# A minibinder interface on a PadR domain-containing protein

The binder covers a mostly helical surface, where aromatic and aliphatic side chains lie among charged ones. This surface belongs to a transcription regulator PadR C-terminal domain-containing protein from candidate division MSBL1.

Target sequence: MGRTVPTFREEIEDEMDRWREFRKALRKDDREAFDEMMEACKRYSSAGSQAKASSPFQAMVLSILLGQEKRLSRLEEEIGEIRKLLKGD

Starting 93-residue minibinder: MNKHFDAVDKLADFLLPDEPKARKEIKEFIKEGKEMFNKKGEIDDIELLKFKKKFKKKIKEISSFEAQLKLQLVFNYFYTFLAENVLKNLKKK

The predicted pose of the binder on its target:
């Protein structure tokens, strides 16, 4: 391909393609979780470029971690709320 | 046998191919979580929090920041499945 120097975003997209080979090894229900990780990579790819993350791989991992933290915070809040209801009423 | 344990184990291999110490640590942790779950067929919310705290304490001993990020990613993936199971079981009560 006739590219001179790929952008950071293009490097992230290339790395995502390599991760898709891993996806092929997953069972169907686990692929949905994988796809959510890839959506986080796309959602935060611009922030990774602006923050000058040290590598495309590191930027992807940080994006996934951000998505995971948001989801886990909601899950833990929900667990805590139900636990209080079971105790209090 | 939780069907997601295989996926977590494969994810650790994928993310940590060149970091055998970190890979061994997270796999031991996955095994511990699997054993906790299999003992009763569930994990309660108190054990879930203790498991997370134990992981947070251990991960700080890993010297590589990049390895710590990968370990956190694998752990969060696993922990999400456990947390969803706890939530499901609480809703049944």

All structures and binding outcomes here are computed predictions, not experimental measurements. Replaced residues are always the binder's, and the residues they touch are the target's.

## Both ends of the interface

The first design has serine in place of His4, which hydrogen-bonds to Asp30; phenylalanine in place of Leu11, which touches Phe22; and isoleucine in place of Leu87, which touches Glu78 and Ile79. It is predicted to grip about as tightly as the starting design, which remains the running best. Phe11 adds Phe34 and Met37 and Ile87 adds Leu75, but Ser4 loses the hydrogen bond, so gains and losses may cancel.

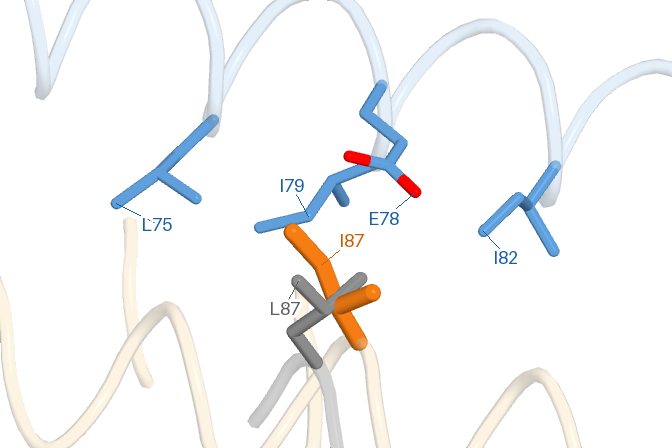
Isoleucine (orange) in place of Leu87 (gray), with target Leu75, Glu78, Ile79 and Ile82 (blue). Here and below, any dashes link polar atoms that lie close in one sampled model; the discussion ignores those that don't recur across predictions.

Next come methionine in place of Lys10 (on Phe22 and the Ala25 backbone), tyrosine in place of Glu66 (grazing Phe57) and tryptophan in place of Leu90 (on Ile79). In silico, this looks like an even trade. Met10 reaches Leu26, Tyr66 reaches Gln58, and Trp90 adds Ile82, Arg83 and Leu86; broader contact is evidently not enough.

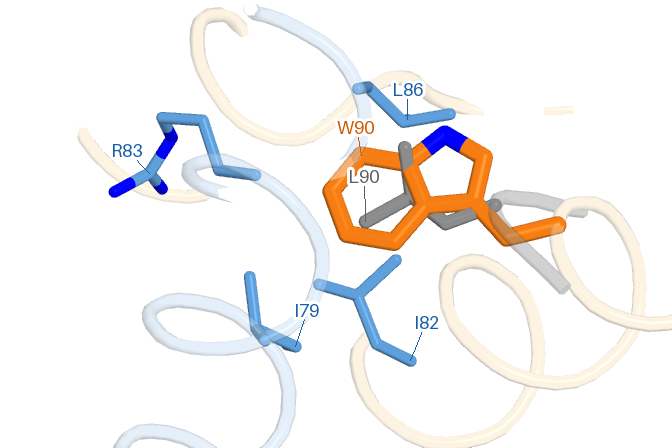
Tryptophan in place of Leu90, with target Ile79, Ile82, Arg83 and Leu86.

Serine in place of His4 (bonded to Asp30) returns with glutamate in place of Asp45 (paired with Arg83) and alanine in place of Tyr79 (on Leu72, bonded to Glu76). Together they bring a decline in predicted binding. The salt bridge survives, so the lost hydrogen bonds are likelier causes.

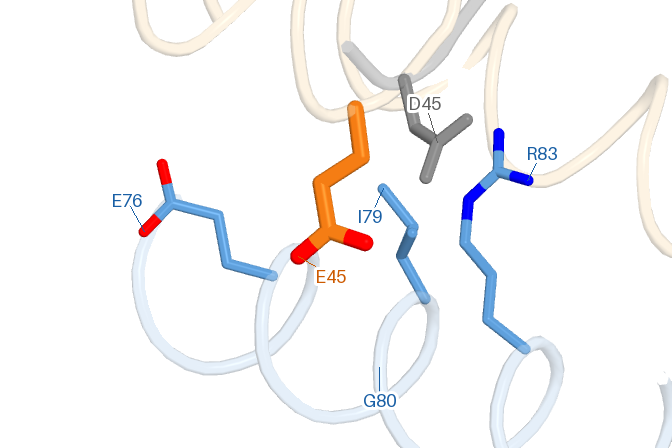
Glutamate in place of Asp45, with target Ile79 and Arg83.

Arginine in place of Lys91, which pairs with Glu78 and touches Ile82, leaves the modelled complex about as stable. Arginine keeps the charge and both contacts.

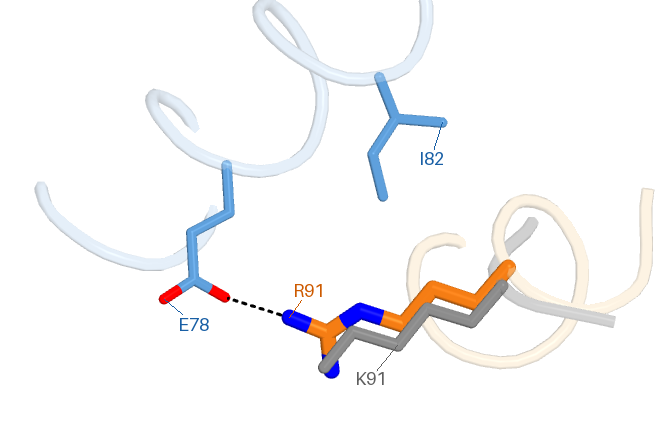
Arginine in place of Lys91, with target Glu78 and Ile82.

## Helix 1 and the middle of helix 4

Another design combines serine in place of Lys3 (grazing Arg27, Asp29 and Asp30), phenylalanine in place of Leu11 (on Phe22) and valine in place of Leu73 (on Val61 and Ile64). It is predicted to bind tighter and becomes the running best. Phe11 sits among Trp19, Phe22, Phe34 and Met37, Val73 meets Ile64 and Leu65, and binder Tyr77 gains Phe34 and a bond to the Asp30 backbone. The smaller valine may let the ring settle into this aromatic patch, though no replacement is tested alone.

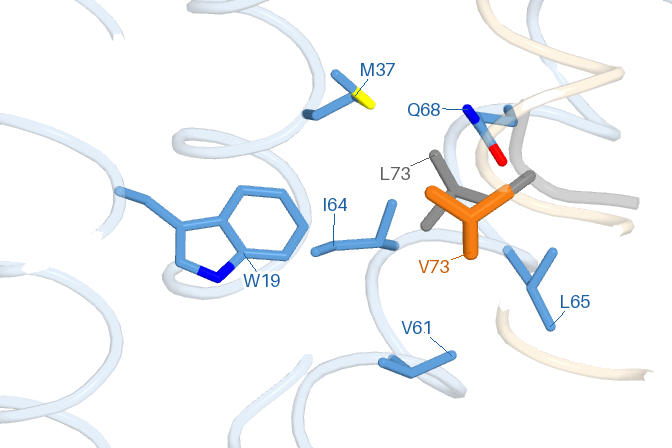
Valine in place of Leu73, with target Val61, Ile64, Leu65 and Gln68.

Leucine in place of both Phe11 (in the aromatic patch) and Val73 (on Ile64 and Leu65) accompanies methionine in place of Leu15 (on Trp19 and Phe57). The expected grip is looser than the running best's. Met15 keeps its partners while Leu11 retains only Phe22, which suggests that the reversions are responsible.

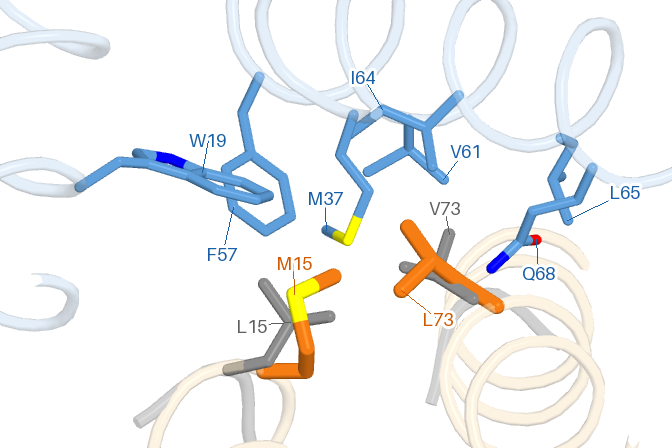
Leucine in place of Val73 and methionine in place of Leu15, with target Trp19, Phe57 and Ile64.

Glycine in place of Ala7, which rests against Asp30, looks like a downgrade in silico. Gly7 bonds to Asp30 through its backbone, but binder His4 loses its own bond there. Glycine's flexibility may also unsettle helix 1.

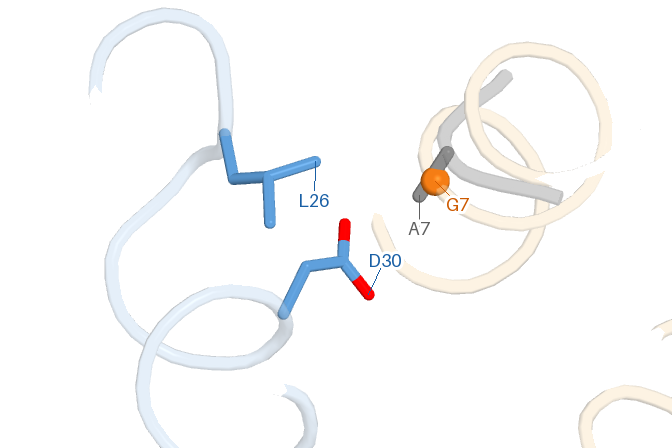
Glycine in place of Ala7, with target Leu26 and Asp30.

Leucine in place of Phe11 (in the aromatic patch), isoleucine in place of Glu66 (grazing Phe57) and alanine in place of Lys91 (on Ile82) produce a steep decline in predicted binding. Ile66 finds Gln58, but Leu11 only brushes Phe22 and Met37, and Ala91 has no lasting contact. Weakening two distant sites may compound the loss.

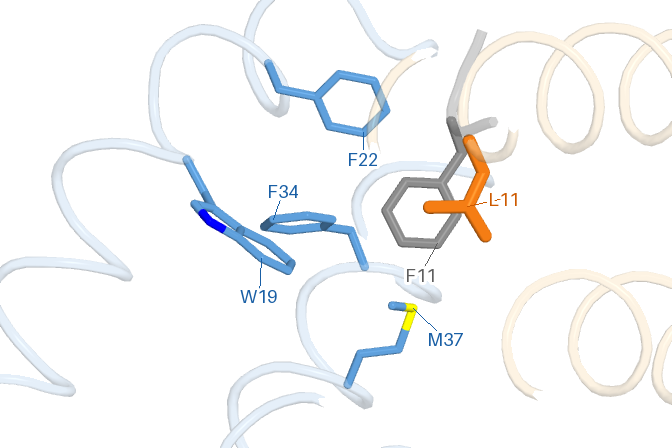
Leucine in place of Phe11, with target Trp19, Phe22, Phe34 and Met37.

The next design has serine in place of Lys10 (on Phe22), isoleucine in place of Phe14 (on Arg18, Trp19 and Phe22) and alanine in place of Leu69 (on Gln58, Leu62 and Leu65). These destabilize the modelled complex. Ile14 misses Arg18 and Ala69 merely skims Val61 and Leu65, so thinner packing is a plausible cause.

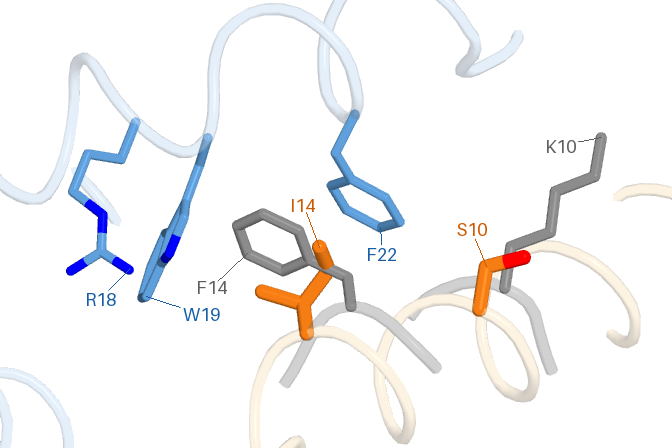
Isoleucine in place of Phe14 and serine in place of Lys10, with target Arg18, Trp19 and Phe22.

Leucine in place of both Phe11 (in the aromatic patch) and Val73 (on Ile64 and Leu65) recurs with serine in place of Thr80 (on Arg71). Against the running best, this variant is predicted to bind more weakly. Leu11 again keeps only Phe22, Ser80 makes glancing contacts, and binder Tyr77 leaves Phe34, apparently undoing the earlier fit.

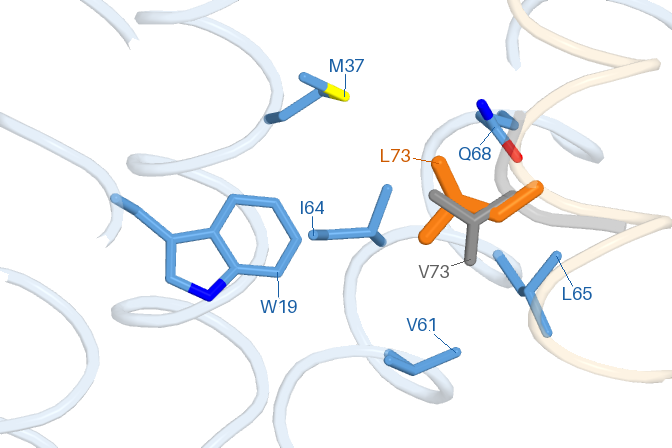
Leucine in place of Val73, with target Val61, Ile64 and Leu65.

## The aromatic patch and the interface margins

Tryptophan in place of both Phe14 (on Arg18, Trp19 and Phe22) and Lys91 (on Ile82) comes with glutamate in place of Asp45 (paired with Arg83). The computed grip loosens. The Ile82 contact and salt bridge persist, but Trp14 loses Arg18 and binder Phe11 loses Phe34, perhaps because the larger ring disturbs its neighbour.

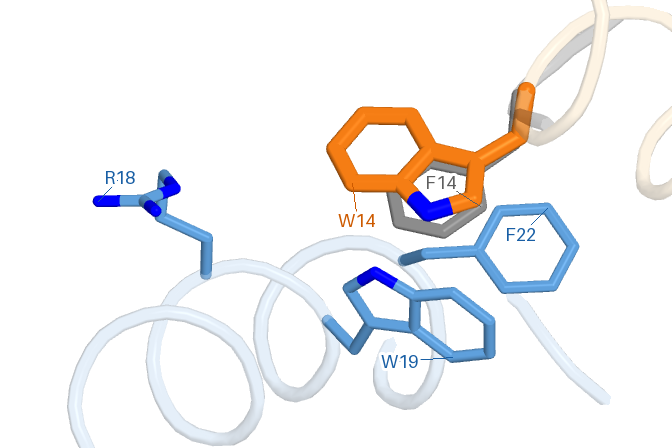
Tryptophan in place of Phe14, with target Arg18, Trp19 and Phe22.

Glutamine in place of Glu66, which hardly reaches Phe57, looks like a step down in silico. Gln66 settles onto Phe57, while binder Phe11 loses Phe34 and binder Leu69 loses Gln58. The local gain may cost better packing elsewhere.

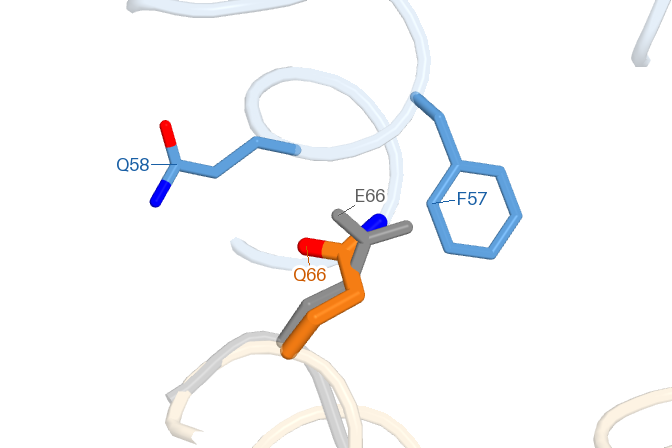
Glutamine in place of Glu66, with target Phe57 and Gln58.

Introducing asparagine in place of Ala83, which lies against Leu75, lowers predicted binding. Asn83 also touches Ile79, but its polar amide probably suits these nonpolar partners poorly, and binder Tyr79 loses its bond to Glu76.

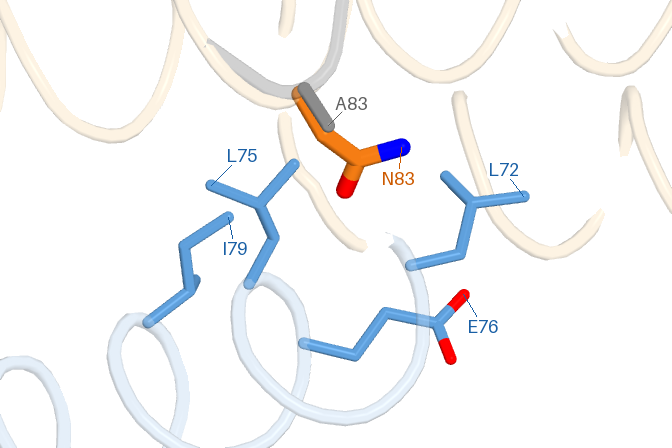
Asparagine in place of Ala83, with target Leu75, Glu76 and Ile79.

Serine in place of both Phe14 (on Arg18, Trp19 and Phe22) and Leu15 (on Trp19 and Phe57) joins methionine in place of Phe81 (on Ala33). The modelled complex is severely destabilized. The binder cannot be placed reliably, so its contacts are unknown; lost hydrophobic cover over target Trp19 is one possible explanation.

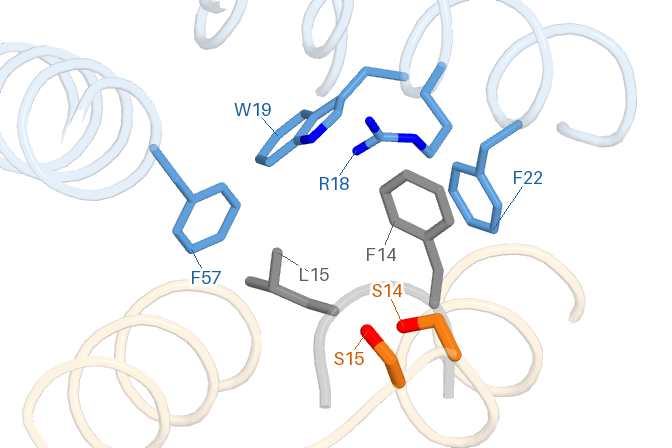
Serine in place of Phe14 and Leu15, overlaid on the earlier design's pose, with target Trp19, Phe22 and Phe57.

## Helix 4 and its neighbours

With glutamine in place of Thr80, which touches Arg71, the variant is predicted to bind tighter and becomes the running best. Gln80 hydrogen-bonds to Glu36 and lies against Leu72. Its greater length probably lets it link these two stretches of the target.

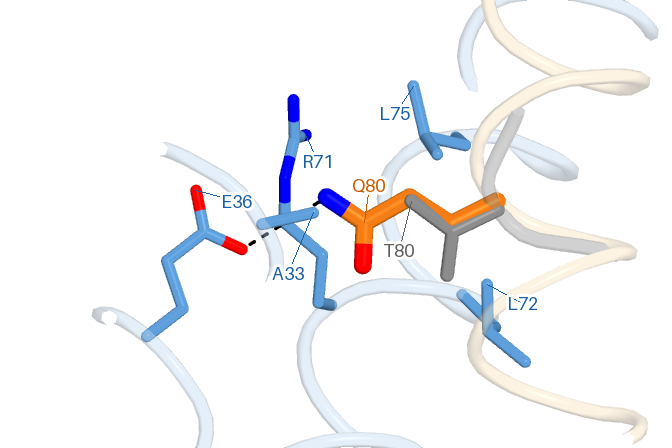
Glutamine in place of Thr80, with target Glu36, Arg71 and Leu72.

Once alanine stands in place of Val73, which touches Ile64 and Leu65, the expected grip is far looser. Only its backbone bond to Gln68 remains, and binder Phe11 and Tyr77 both leave Phe34. A methyl group seems too small to support this hydrophobic centre.

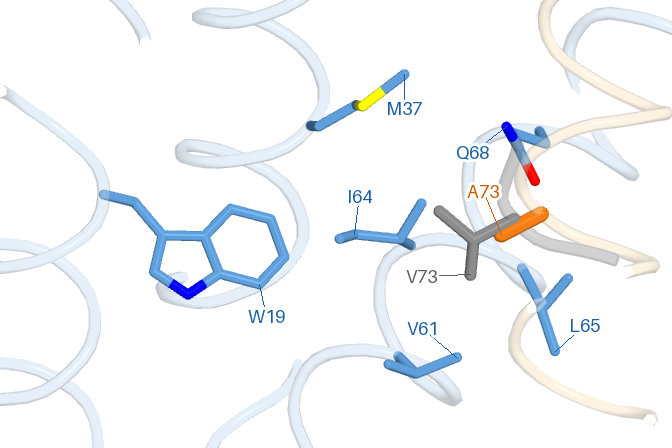
Alanine in place of Val73, with target Ile64, Leu65 and Gln68.

Leucine in place of Phe11 (in the aromatic patch) is combined with tyrosine in place of Ile46 (without a stable partner) and tryptophan in place of Leu48 (grazing Ile79). In silico, this is a large downgrade. Leu11 keeps only Phe22, Tyr46 remains unengaged and Trp48 just brushes Glu76. Losing the ring probably contributes, and added bulk may disturb binder helix 3.

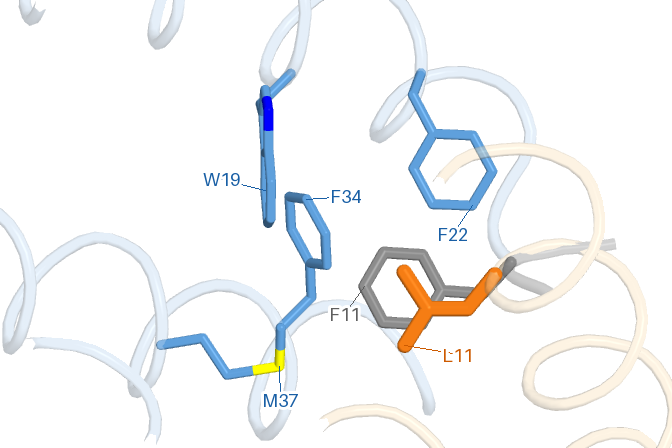
Leucine in place of Phe11, with target Trp19, Phe22, Phe34 and Met37.

Serine in place of Ile46 (without a stable partner), tryptophan in place of Asn76 (bonded to Gln68 and Glu69) and tyrosine in place of Leu87 (on Glu78 and Ile79) bring a sharp decline in predicted binding. Tyr87 adds Leu75 and Ile82, but Trp76 makes neither hydrogen bond. That loss may matter most, although Ser46 could also weaken the binder's fold.

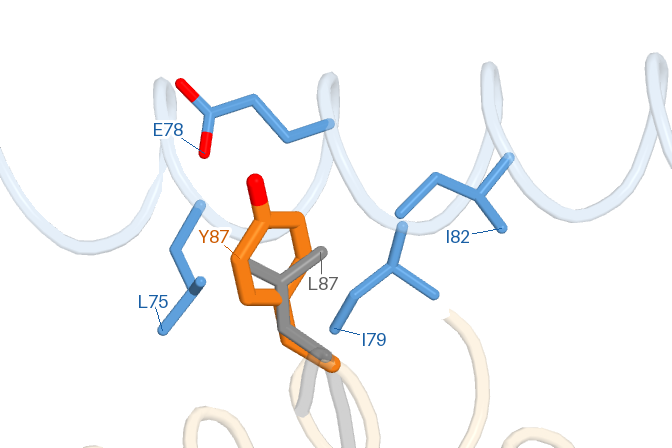
Tyrosine in place of Leu87, with target Leu75, Glu78, Ile79 and Ile82.

## The interface as a whole

The best design carries Ser3, Phe11, Val73 and Gln80. It is predicted to bind far better than the start, with a confidently modelled interface.

Its sequence: MNSHFDAVDKFADFLLPDEPKARKEIKEFIKEGKEMFNKKGEIDDIELLKFKKKFKKKIKEISSFEAQLKLQVVFNYFYQFLAENVLKNLKKK

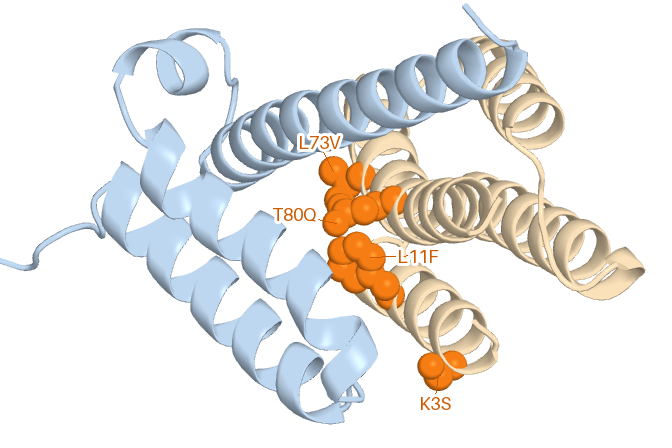
The final complex, with the target pale blue, the binder pale orange and the changed side chains as orange spheres.

The predictions favor a closely fitted hydrophobic centre. Binder Phe11, Phe14 and Leu15 cover the patch around target Trp19 and Phe22, while binder Leu69 and Val73 meet the surface around target Leu65. Nearby, they favor glutamine at binder position 80, reaching target Glu36, and alanine at positions 7 and 83. Binder His4, Asn76 and Tyr79 appear worth keeping for their hydrogen bonds, though that evidence comes from combined replacements. Binder Asp45, Lys52 and Glu84 complement target Arg83, Glu76 and Arg71; position 66 prefers glutamate to glutamine, and position 91 accepts lysine or arginine.

The predictions disfavor cutting the central hydrophobic side chains down to alanine or serine, glycine at position 7 and asparagine at position 83. Designs that add bulky rings at the margins bring no predicted gain, even when they touch more of the target.